Target, an RNA 2',3'-cyclic phosphodiesterase from the TACK group of archaea (possibly just one domain): MPNKRYVKKNIMRTFVAIEVSDQNVLNSISHVQSELSIKAKPVELHNMHFTVQFLGEISEEMTRKISDALNSLEFTPFLISFVGIGVFPKPSFPRVIWIGTNEGVNELEKLAEMIRTKLSHLGFRPDKKFKPHVTIFRVKNKIEGISDKLEKFSSYSFGKQMIYEIKLKKSELTPDGPIYTDLLVVKGKK

Starting design, a 66-residue minibinder with three helices: MSDETLKNLAMGVVFDKYESLLGEVDEEELFEDLLFVIENSGFSVEDEETRKRIREALLKEVKKFQ

The site was mostly strands and loops. Binder helix 1 ran from target P175 past K140 and R138 to H133, helix 2 lay against target R13 and E57, and helix 3 reached target F93 and R95. All structures and outcomes here come from computation, not from measured binding. Each variant was compared with the template, the best design up to that point.

## Variant 1: N8L/L9R/F15W

Binder N8 and L9 rested on target P175, L9 also on T174, and F15 sat among target R95, R138, V139 and K140. The variant was predicted to impair binding severely and could not be placed reliably. Tryptophan may have been too bulky, or arginine unsuited to a proline contact.

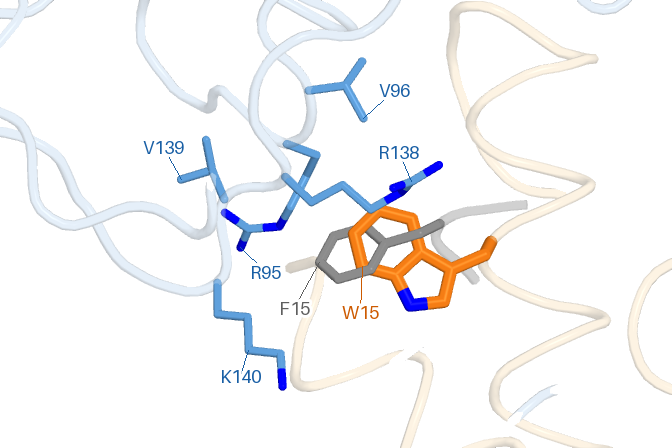
F15W near target R95, R138 and K140, with the old side chain gray, the new one orange and target residues blue. These views use one predicted model apiece and draw its polar contacts as dashes; the text follows the consensus of the predictions, so the two can differ.

## Variant 2: M11L/E61T/F65R

Binder M11 touched target K140, E61 formed a salt bridge with target R95, and F65 packed around target F93 and R95. Predicted binding was greatly impaired, with no trustworthy pose. Removing an acid and adding an arginine beside target R95 plausibly created repulsion.

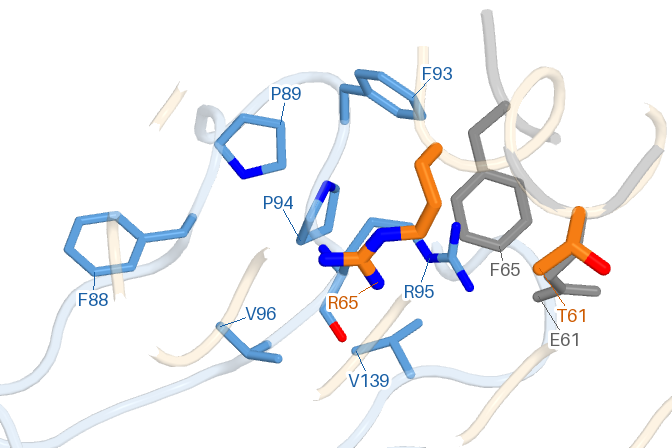
F65R/E61T laid onto the earlier pose, near target F93 and R95.

## Variant 3: D16E/L21I

In helix 1, D16 paired with target R13, while L21 lay against target F88, K131 and H133. The two substitutions were predicted to improve binding and were carried forward. E16 kept the salt bridge, packed against target F54 and hydrogen-bonded to target S171, probably thanks to its extra methylene. I21 shifted to target D127.

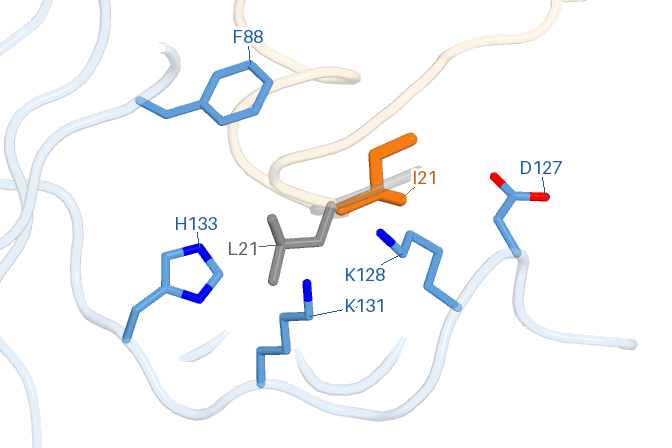
L21I among target F88, D127, K131 and H133.

## Variant 4: F15Y/F36Y

Binder F15 contacted target R95, V96 and R138 through K140, and F36 in helix 2 covered target I11, R13 and E57. Adding a hydroxyl to each ring was predicted to impair binding sharply. Y15 hydrogen-bonded to the target V139 backbone but kept only its R138 packing, and Y36 left target R13. One new hydrogen bond apparently could not repay the lost packing.

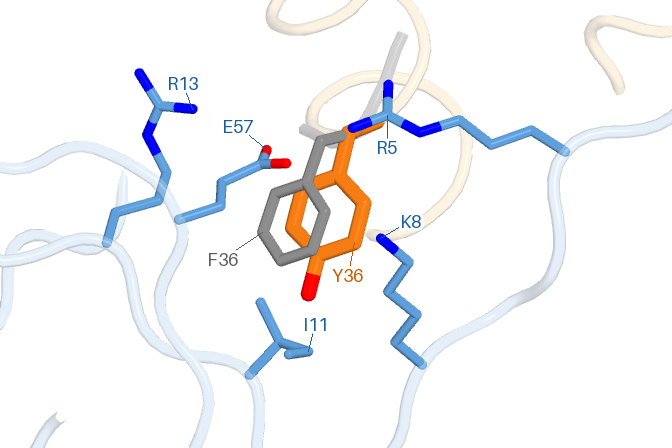
F36Y beside target I11, R13 and E57.

## Variant 5: T5L/G12V/Y18E

Binder T5 and G12 only grazed target P175 and L173, respectively, and Y18 packed against target F88. Modelled binding was heavily impaired. The binder took a different pose, with L5 on target F54, V12 on target R13 and L173, and E18 barely reaching target K140. Crowding at position 12 or loss of the Y18 ring could have displaced it.

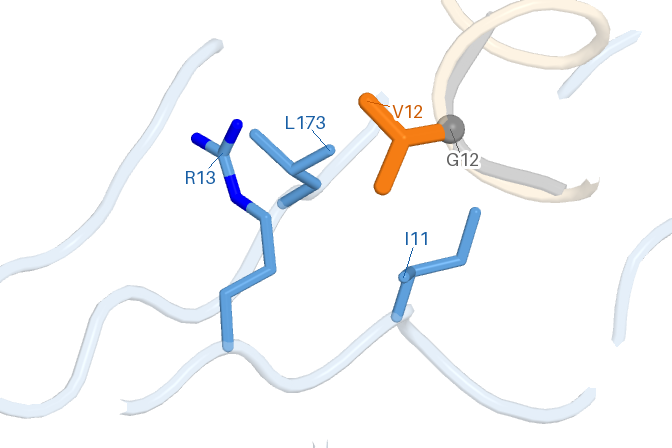
G12V near target R13 and L173, with the old binder laid onto the new pose.

## Variant 6: M11E/K17R/S20A

Along helix 1, M11 leaned on target K140, K17 paired with target D127, and S20 brushed target T51, F54 and H133. This set was predicted to improve binding and became the template. E11 added a salt bridge to its K140 packing, R17 moved onto target F54, and A20 settled against target T51. Charge pairing and a snugger fit may both have helped.

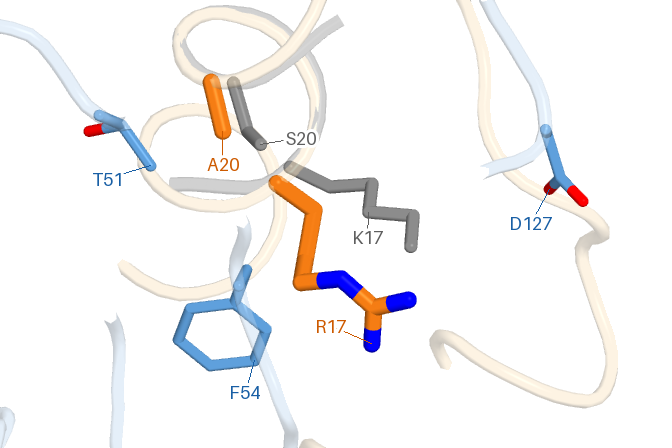
S20A/K17R with target T51, F54 and D127.

## Variant 7: E16D/G23R/F65Y

Binder E16 engaged target R13, F54, S171 and L173, loop residue G23 skimmed target F88 and K128, and F65 now lay on target F88, P89 and R95. The prediction was a large impairment of binding, and no dependable pose emerged. Shortening residue 16 may have undone its earlier gains, though either other substitution could have been responsible.

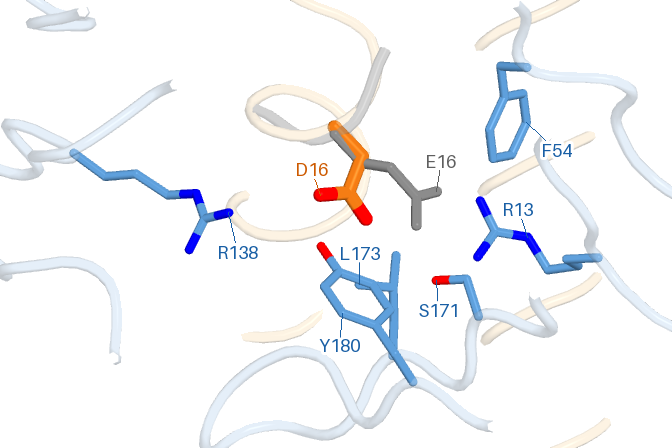
E16D laid onto the earlier pose, near target R13, F54 and S171.

## Variant 8: D33Y/Q66K

In helix 2, D33 paired with target R13 but sat near the like charge of target E57, while terminal Q66 hardly met target F93. Binding was predicted to be badly impaired. Y33 packed on R13 without a salt bridge, K66 found no steady partner, and binder V37 lost R13. The ring seemed a poor exchange for the charge.

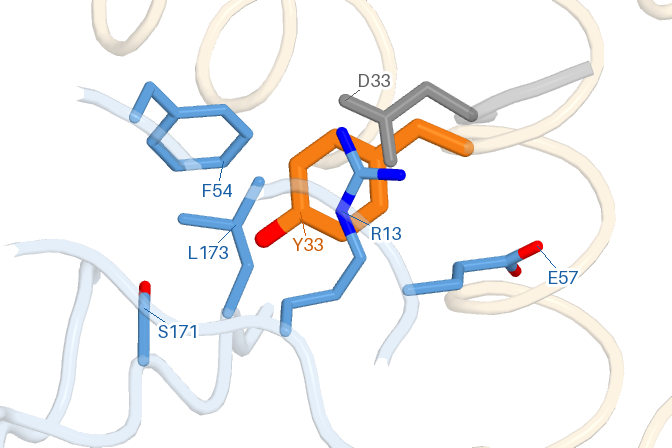
D33Y between target R13 and E57.

## Variant 9: L9F/E24N/F36L

Binder L9 packed on target T174 and P175, E24 lightly touched target F88 and K128, and F36 spanned target I11, R13 and E57. Predicted binding was essentially unchanged, and the template stayed. F9 and N24 made only glancing contacts, and L36 kept just E57. New links from binder R17 to target D127 and binder N40 to target E57 may have compensated.

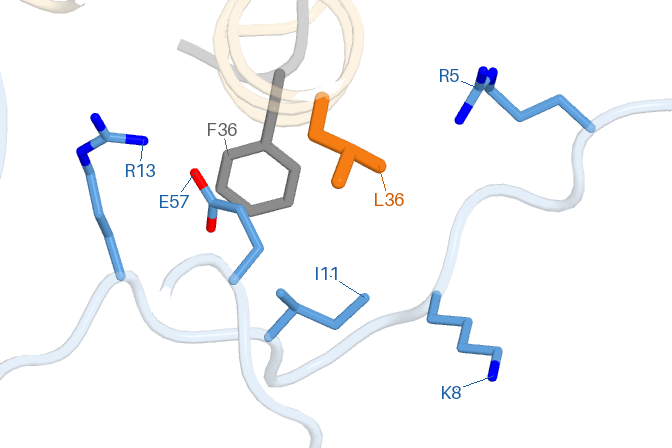
F36L near target I11, R13 and E57.

## Variant 10: R17N/L22F/D33S

Binder R17 lay on target F54, L22 in the loop nestled among target F88, W98 and H133, and D33 paired with target R13. Together the substitutions were predicted to impair binding markedly. N17 kept F54, but F22 moved to target K128, and S33 traded the salt bridge for a hydrogen bond to target E57. Binder E19 also lost target V96 and H133, suggesting that the larger ring had unseated this end of helix 1.

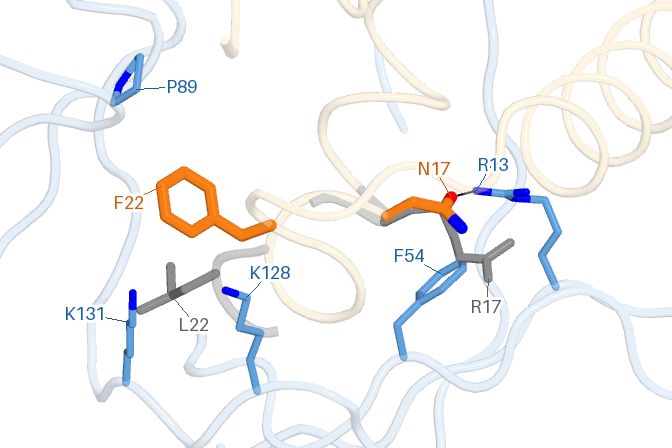
L22F/R17N near target F54 and K128, with the old binder laid onto the new pose.

## Variant 11: L9M/A20V/D33N

The template had L9 on target T174 and P175, A20 on target T51, and D33 paired with target R13. A steep impairment of binding was predicted. M9 kept only P175, V20 still met T51, and N33 scarcely reached R13. Asparagine resembles aspartate in size, so the missing charge was a likely contributor, although valine may also have crowded helix 1.

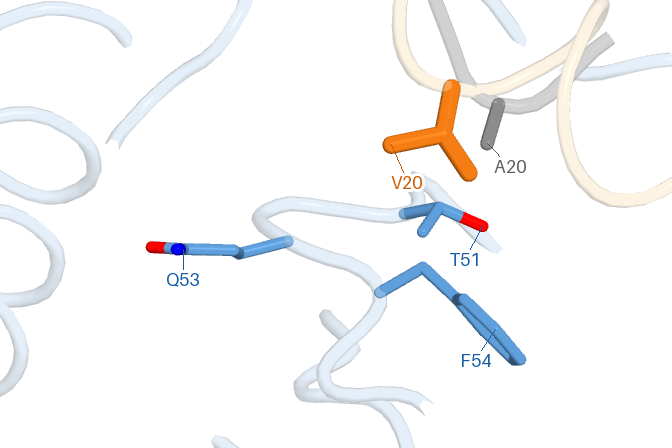
A20V beside target T51 and F54.

## Variant 12: L9F/E11A/E39K

Binder L9 touched target T174 and P175, while E11 and E39 formed salt bridges with target K140 and K8, respectively. The model predicted strongly impaired binding. F9 preserved both contacts, but neither A11 nor K39 held the target. Since L9F had also appeared in a neutral variant, the lost salt bridges were the likelier cause.

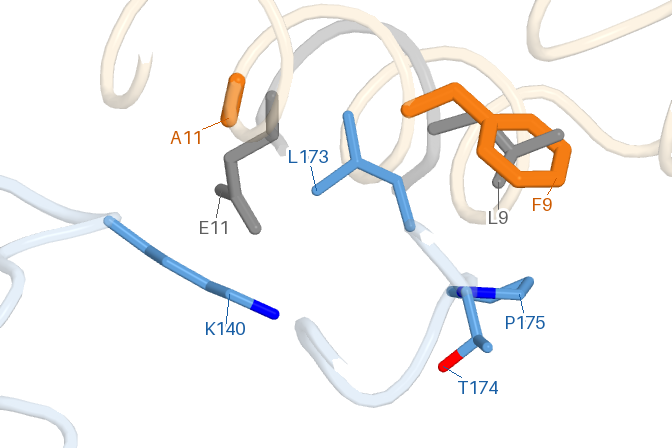
L9F/E11A with target K140, T174 and P175.

## Variant 13: E11D/R17M/F65L

Binder E11 both packed and paired with target K140, R17 rested on target F54, and F65 covered target F88, P89 and R95. Here predicted binding was substantially impaired. D11 kept only the salt bridge, M17 stayed on F54, and L65 retained only R95. Shorter reach at 11 and less surface at 65 could each have mattered.

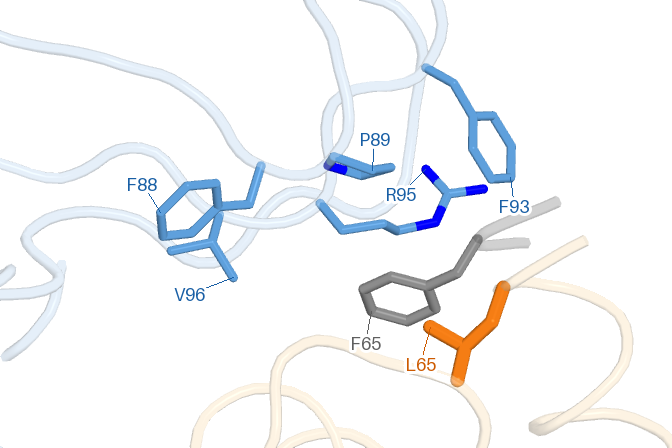
F65L near target F88, P89 and R95.

## Variant 14: L9F/E11W/F65I

Binder L9 sat on target T174 and P175, E11 on target K140, and F65 on target F88, P89 and R95. These substitutions were predicted to impair binding by a wide margin. F9 held its place, and W11 spread over target K41, R138 and K140 but could form no salt bridge. I65, like leucine before it, lost F88 and P89, suggesting that this patch needed a broad ring.

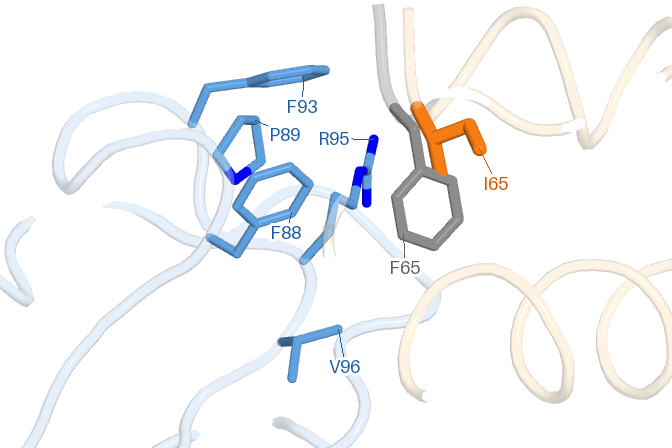
F65I with target F88, P89 and R95.

## Variant 15: E24P/D33E/S41N

Binder E24 grazed target F88 and K128, D33 paired with target R13 close to E57, and S41 in helix 2 barely met target L173. An improvement in binding was predicted, and all three were kept. E33 both packed and paired with R13, without the close approach to E57, and N41 hydrogen-bonded to the L173 backbone. Binder R17 also gained a salt bridge to target D127. The longer acid probably fitted better, while P24, with no steady contact, may have stiffened the loop.

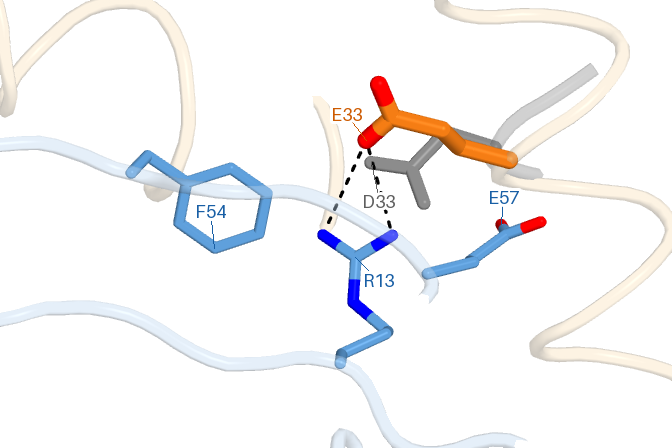
D33E near target R13, F54 and E57.

## Variant 16: L9I/I21D/E33L

Binder L9 contacted target T174 and P175, I21 lay on target D127 and K128, and E33 paired with target R13. The variant was predicted to impair binding and was not kept. I9 lost T174, and L33 packed on R13 without the charge. D21 gained target F88 and a salt bridge to K128, apparently too little to offset those losses.

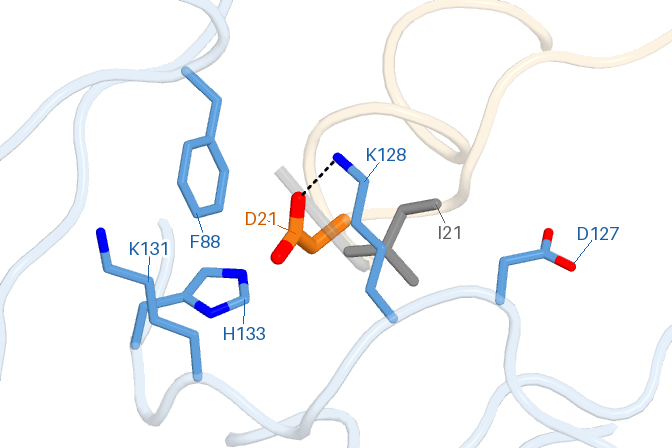
I21D among target F88, D127 and K128.

## What the predictions favored

The best design was variant 15, which carried M11E/D16E/K17R/S20A/L21I/E24P/D33E/S41N and was predicted to bind far better than the start, with a confidently modelled interface: MSDETLKNLAEGVVFERYEAILGPVDEEELFEELLFVIENNGFSVEDEETRKRIREALLKEVKKFQ

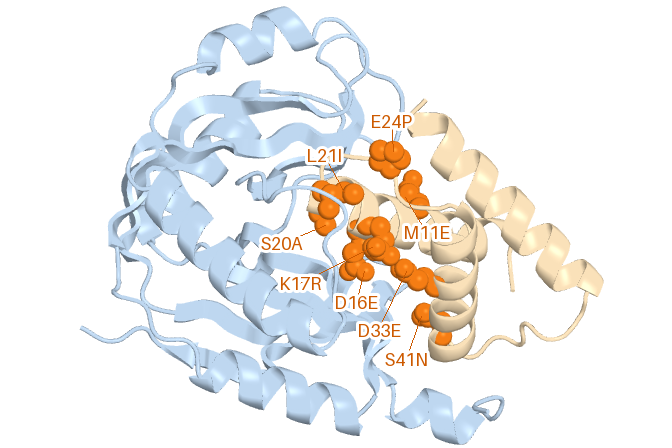
The final complex, with the target pale blue, the binder pale orange and side chains that differ from the start as orange spheres.

No substitution was tested alone, so these preferences are inferences. The predictions favored glutamates facing the target's basic residues: binder E16 and E33 at target R13, and E11 at target K140, alongside the original E19 at target R138 and E39 at target K8. Glutamate seemed to suit positions 11, 16 and 33 because it could pack as well as pair.

Between the charges, the favored design kept binder F15 against target R95 and V96, and Y18, L22 and F65 around target F88. It placed a small alanine at 20 against target T51, arginine at 17 by target F54 and D127, and asparagine at 41 by the target L173 backbone. Binder positions 9 and 36 tolerated another hydrophobic residue in one combination.

The predictions argued against removing the acid at 33 or the E11 and E39 salt bridges, enlarging F15 or L22, and replacing F65, even with tyrosine.